The target is a toxin from Desulfovibrionaceae, possibly a single domain of the full protein. Its binding site spans helices, strands and loops, mixing aromatic and aliphatic side chains with positively charged ones.

Target sequence: MAKVRITAAAKAHLLDIWAYTEAAWGASQADVYLKDIGAAFDRLAHTPHLGKARPEIHNDYRSLPVKIHVIFYTVTNSATNSVTFVNIIGVLHAKMDVAGRI

The starting design was a 94-residue helical minibinder: GRARRRLARLRRELARLMAEMMRFADDVEDEGYRRWEERAERSGRPPEDVALDQDELLERPEVQRMFDEFERLSREEARLKREVRREVAREEAQ

A model of the two together, with the target as the first chain:
Amino acid sequence: MAKVRITAAAKAHLLDIWAYTEAAWGASQADVYLKDIGAAFDRLAHTPHLGKARPEIHNDYRSLPVKIHVIFYTVTNSATNSVTFVNIIGVLHAKMDVAGRI
Amino acid sequence: GRARRRLARLRRELARLMAEMMRFADDVEDEGYRRWEERAERSGRPPEDVALDQDELLERPEVQRMFDEFERLSREEARLKREVRREVAREEAQ
């Protein structure tokens, strides 16, 4: 099971998602949506290559859709102790231009 | 003011569209994982080696049209938010 690490940029994206969702649906539904994203992170921890490779964006990047957003991440391995990391680079709306955002 | 009323109306429209998109997104997600399970079983490969691919489902014209409209309205919201900030600043300076 891989360890999930979340970058500062991805944390900011999650805060923006919560704020937008809260304004649209209220705090309870915003919390549910963020839990859905968290569950997708857990799926990546169990299956790091579940997301599609995105070499057109960056050689190391993979993406996994969740509802109307897309998780962008990388997978790195420590050969020394056999630890796999899933590094969450960003969580963007499906139609956002990803170049310059991640 | 007028900008505040326009922004409130636009936000209600965005919420309604987001709800529609979320219902559709749930269906696309379920089908995507169903297809992923079938590919893994058919291939004989471990599930951890098979990627989820929803591109065909997400590229449908009706899905793209909804996402395009959401993006368009979101840009208008950002513009109106700046206009409201300017309105408030002017009122406070008086």

Everything said here about structures and binding comes from computation, not measurement. Each variant was made from the working design, the best so far, and compared with it.

The first variant, E77Q/K81R, was a far better predicted binder. Both edits lay in the binder's third helix. Glu77 had grazed the target's Tyr20, whereas Gln77 brushed its Ala23, and Arg81 just reached its Glu22 and Ala23, where Lys81 had made no lasting contact. Such light contacts hardly explain the gain, though removing a negative charge near Glu22 may have helped. This became the working design.

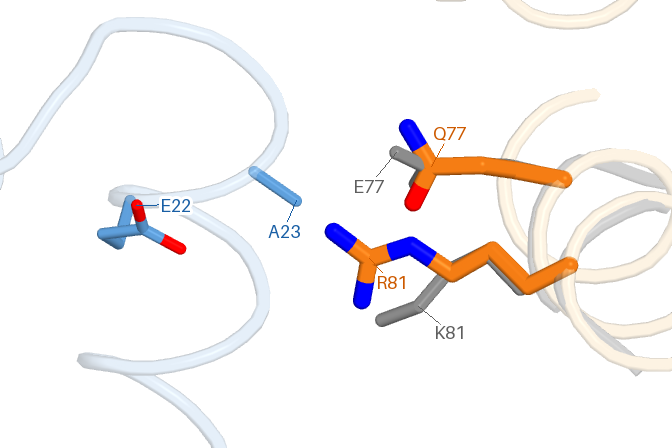
E77Q/K81R near the target's Glu22 and Ala23, with the old binder laid onto the new pose, old side chains in gray, new ones in orange and target residues in blue. Here and below, any dashes link polar atoms that lie close in one sampled model; a bond that most other predictions lack is treated as absent in the text.

A15L/F67N gave a far poorer predicted binder. In the first helix, Leu15 settled against the target's Ala24 and Trp25, which alanine had only skimmed. In the third, Phe67 had rested on the target's Ile68, Ala94 and Lys95, but the smaller, polar asparagine kept only Lys95. Losing that hydrophobic cover was the likelier cause.

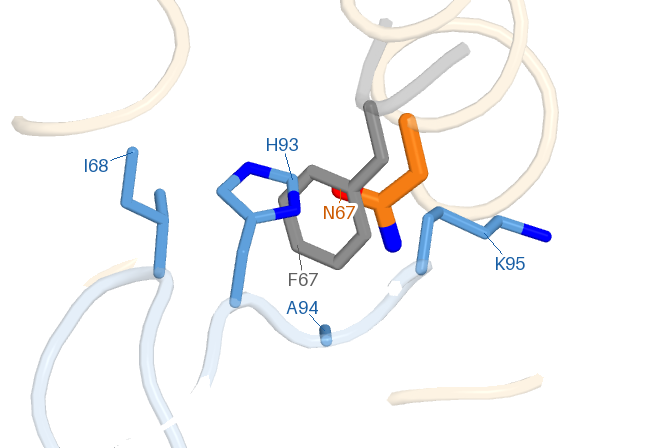
F67N beside the target's Ile68, His93, Ala94 and Lys95.

With L52I/F67S, the design was a far poorer predicted binder. Leu52, in a binder loop, had formed a backbone hydrogen bond with the target's Leu50 and nestled against Leu50 and Leu64. Both it and Phe67 were replaced, and the variant could not be placed reliably on the target, so its contacts are unknown.

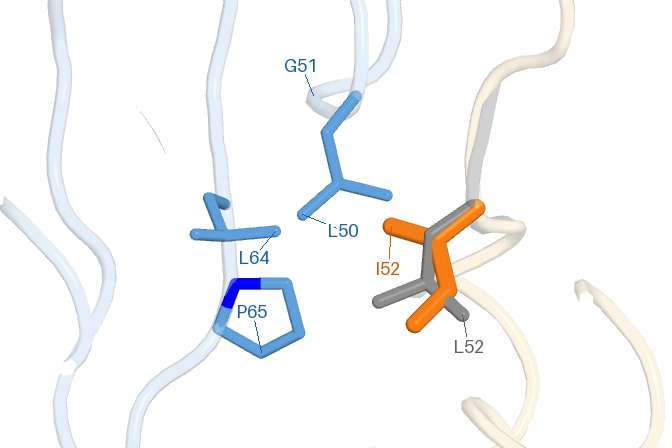
L52I with the target's Leu50, Gly51, Leu64 and Pro65.

R81N left predicted binding about the same. Asparagine gave up arginine's faint contact with the target's Glu22 and Ala23, suggesting that the earlier gain did not depend on arginine. The working design kept Arg81.

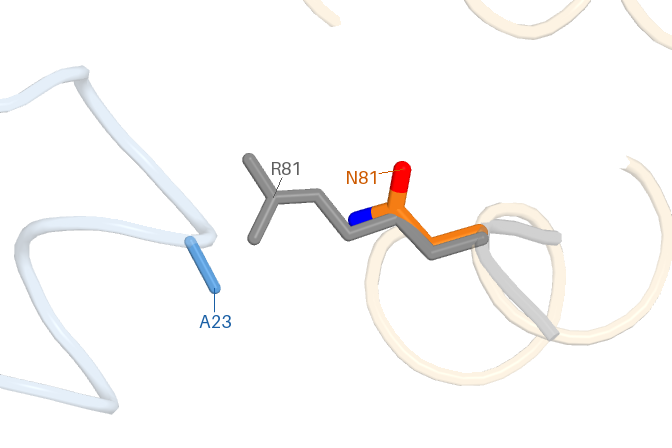
R81N near the target's Ala23, with the old binder laid onto the new pose.

F67G, on its own, made a poorer predicted binder. Glycine left the target's Ile68 and Ala94 and scarcely reached Lys95. This single edit supports a need for Phe67, whose ring probably shields that nonpolar patch; glycine may also loosen the helix.

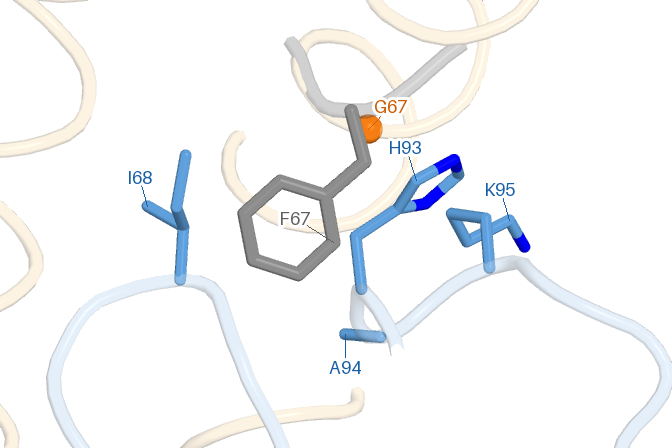
F67G beside the target's Ile68, His93, Ala94 and Lys95.

The A19Y/Q64S variant was a poorer predicted binder. Tyr19 added a first-helix contact with the target's Trp25, but the short Ser64 in the third helix lost glutamine's hydrogen bond and packing with the target's Lys95. That loss may have outweighed the new contact, though the edits were not tested apart.

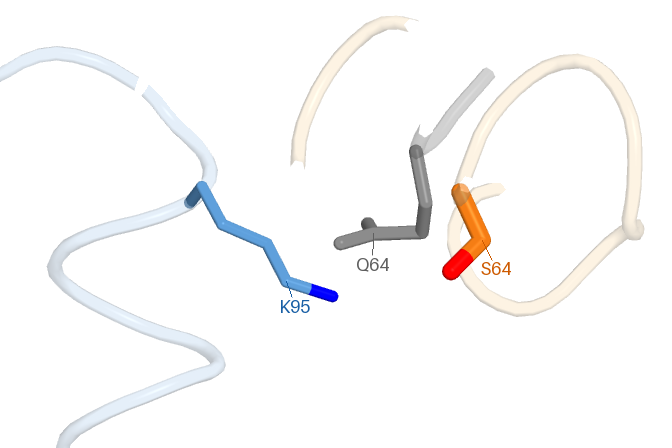
Q64S next to the target's Lys95.

M21R/D55M produced a poorer predicted binder. Met21 in the first helix had lain against the target's Ile68, which arginine only grazed. Asp55 in the second helix had formed salt bridges with the target's Lys52 and Arg54, and neutral methionine made no lasting contact. Either mismatch could have been responsible.

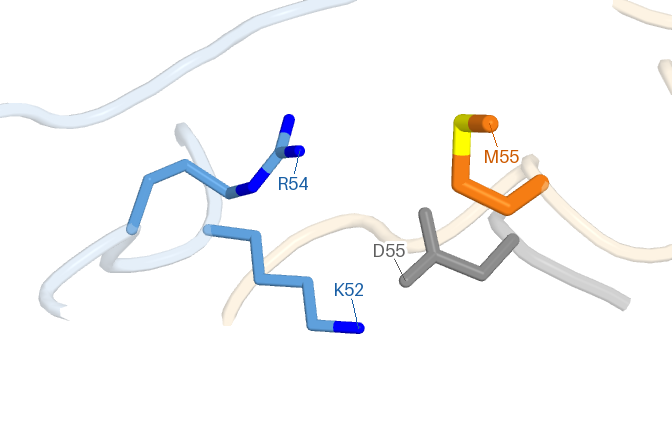
D55M with the target's Lys52 and Arg54.

E29S yielded a far poorer predicted binder. In the working design, this first-helix glutamate only brushed the target's Lys67, and serine lost even that. The contacts do not explain so large a drop, although Glu29 had bonded to Lys67 in the starting model, hinting that an acid is useful here.

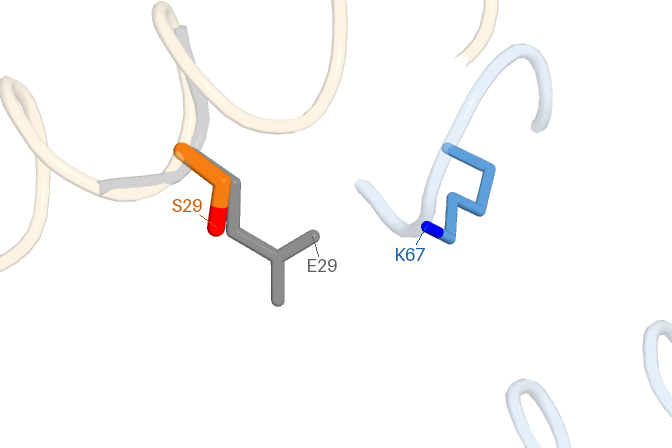
E29S near the target's Lys67.

M18F made the design a far better predicted binder. Met18 in the first helix had leaned on the target's Trp25 alone, while phenylalanine also reached Thr21, Gln29 and Tyr33. A broad, rigid ring probably fills this partly aromatic surface better than a slender, flexible chain. The binder's Glu29 also regained a hydrogen bond to the backbone of the target's Lys67. Phe18 joined the working design.

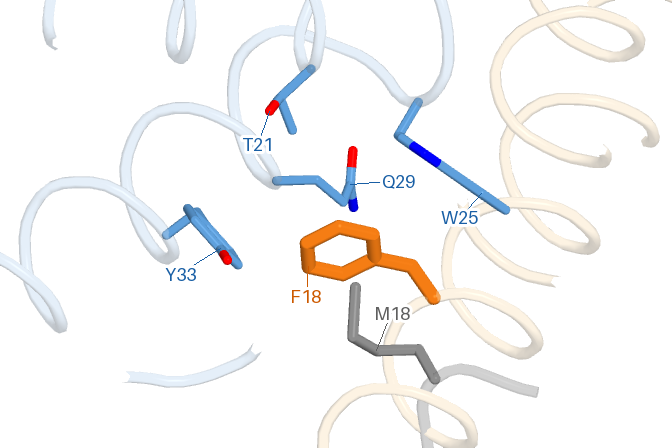
M18F among the target's Thr21, Trp25, Gln29 and Tyr33, with the old binder laid onto the new pose.

Q54F/E71D was a far poorer predicted binder. In the loop, Phe54 lay against the target's Pro65 just as glutamine had. In the third helix, the shorter Asp71 lost glutamate's light touch on the target's Tyr20 and His93. The binder's Leu17 and Leu73 also left the target's Trp25, so a wider shift may have mattered more than either local change.

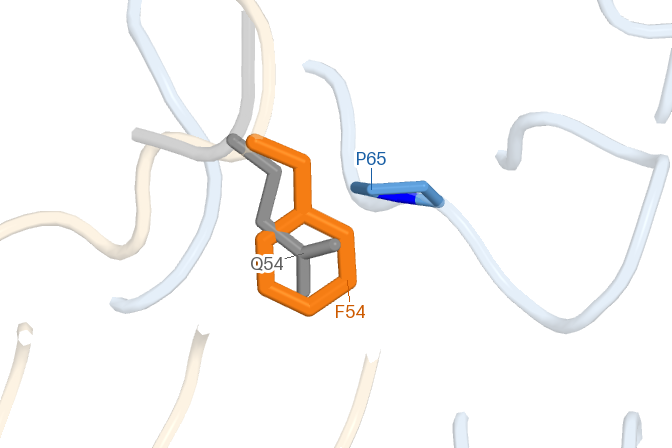
Q54F against the target's Pro65.

From E29D/L73Q came a better predicted binder. Asp29 kept the hydrogen bond to the backbone of the target's Lys67 and added contact with Val66, perhaps because the shorter acid fitted more snugly. Gln73, in the third helix, rested on the target's Trp25 as leucine had. Neither edit can be credited alone, and both entered the working design.

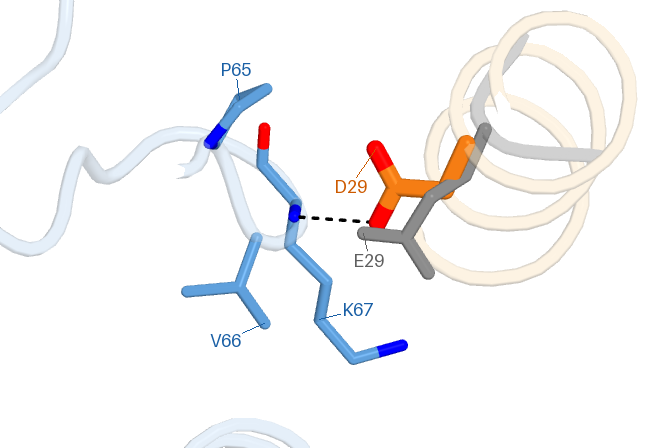
E29D beside the target's Pro65, Val66 and Lys67.

E48W/E71Y resulted in a poorer predicted binder. Loop position 48 only skimmed the target's Thr47 and His49 with either side chain. Glu71 had by now formed a hydrogen bond with the target's Tyr20; tyrosine instead bonded to the backbone of the target's Ile68 and Ala94 and lay against Ile68, His93 and Lys95. These added contacts may not have repaid the loss of Tyr20, or the largely exposed tryptophan may have been costly.

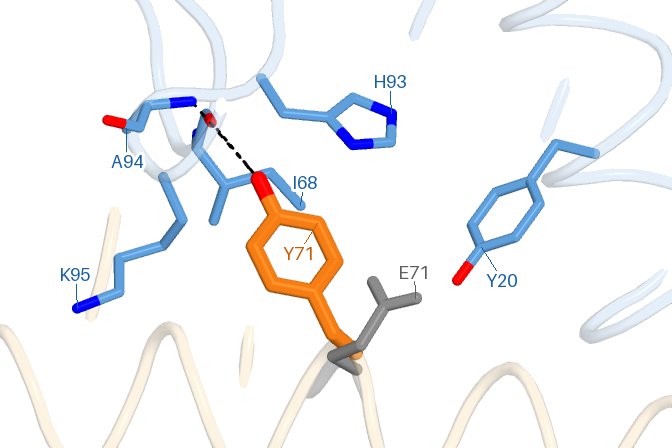
E71Y with the target's Tyr20, Ile68, His93, Ala94 and Lys95.

F18L gave a poorer predicted binder. Leucine held on to the target's Trp25 and Gln29 but fell short of Thr21 and Tyr33. Together with the methionine result, this suggests that hydrophobicity alone is not enough and that the ring's size and shape count.

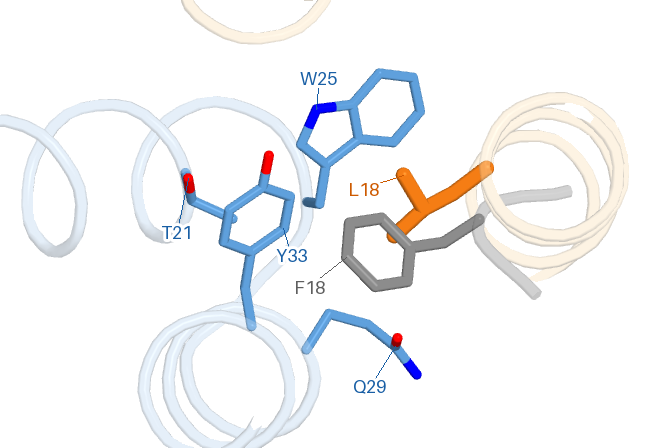
F18L among the target's Thr21, Trp25, Gln29 and Tyr33.

Q77E, which restored the starting residue, made a far poorer predicted binder. Gln77 had come to rest on the target's Trp25, whereas glutamate lay against Ala24, and the binder's Glu71 lost its hydrogen bond to the target's Tyr20. The two side chains are similar in size, so the negative charge was the probable problem. This also points to E77Q as the source of the first gain.

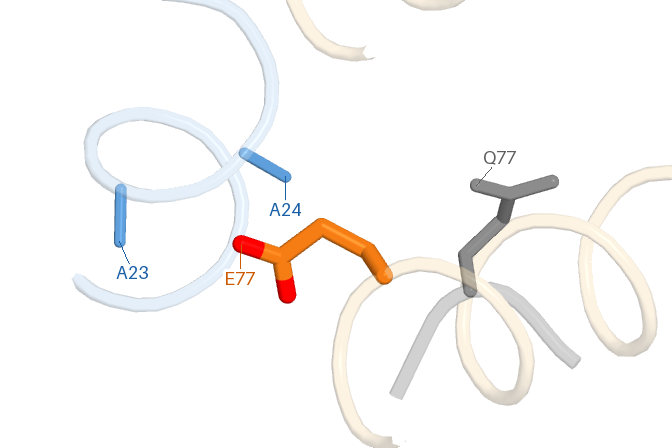
Q77E near the target's Ala23 and Ala24, with the old binder laid onto the new pose.

With A25G/D53E, the result was a far poorer predicted binder. Gly25 in the first helix lost most of alanine's contact with the target's Lys67. In the loop, Glu53 still touched the target's Lys52 but lacked aspartate's salt bridge. A more flexible helix, a misplaced charge or both could account for the drop.

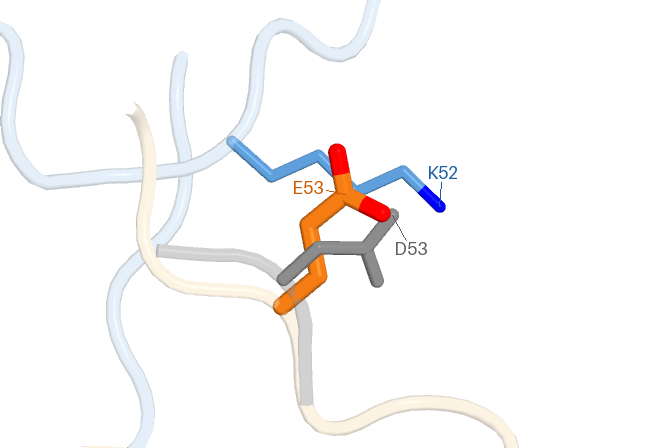
D53E next to the target's Lys52.

A51G/L52I was a poorer predicted binder. Gly51 lost alanine's light contact with the target's Lys52 and Arg62. Ile52 preserved the backbone hydrogen bond to the target's Leu50 but no longer reached Leu64, possibly because isoleucine branches closer to the backbone. Glycine may also have loosened the loop.

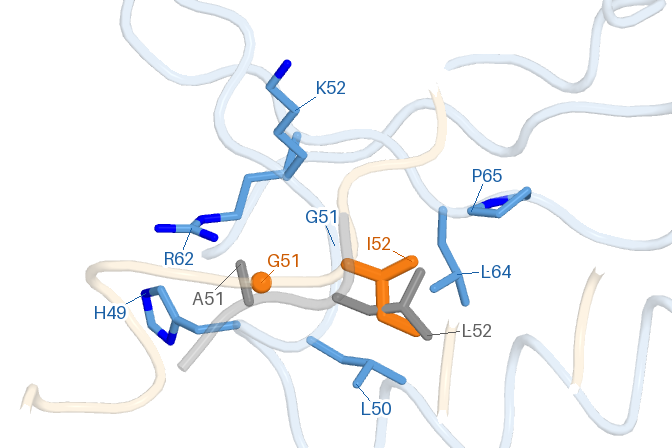
A51G/L52I with the target's Leu50, Lys52, Arg62, Leu64 and Pro65.

The best design overall carried M18F/E29D/L73Q/E77Q/K81R. It was a far better predicted binder than the start, and its interface was modelled with confidence.

Final sequence: GRARRRLARLRRELARLFAEMMRFADDVDDEGYRRWEERAERSGRPPEDVALDQDELLERPEVQRMFDEFERQSREQARLRREVRREVAREEAQ

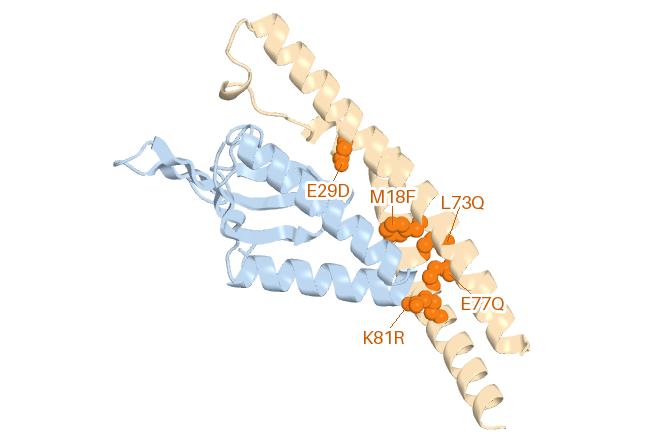
The whole final complex, with the target in pale blue, the binder in pale orange and side chains that differ from the start as orange spheres.

The predictions favor a binder that covers the target's nonpolar patches with aromatic rings: Phe18 against Trp25 and Tyr33, and Phe67 over Ile68, Ala94 and Lys95. They also favor neutral glutamine at binder position 77, beside the target's Trp25, and an acid at position 29 that can bond to the backbone of the target's Lys67. Position 81 appears to accept either arginine or asparagine.

With less certainty, since these were only changed in pairs, they favor keeping the binder's Leu52 against the target's Leu50 and Leu64, Asp53 and Asp55 facing its Lys52 and Arg54, Gln64 bonded to its Lys95, and Glu71 bonded to its Tyr20. They argue against smaller side chains at binder positions 18 and 67, serine at 29, glutamate at 77, and adding bulk elsewhere while giving up established polar contacts.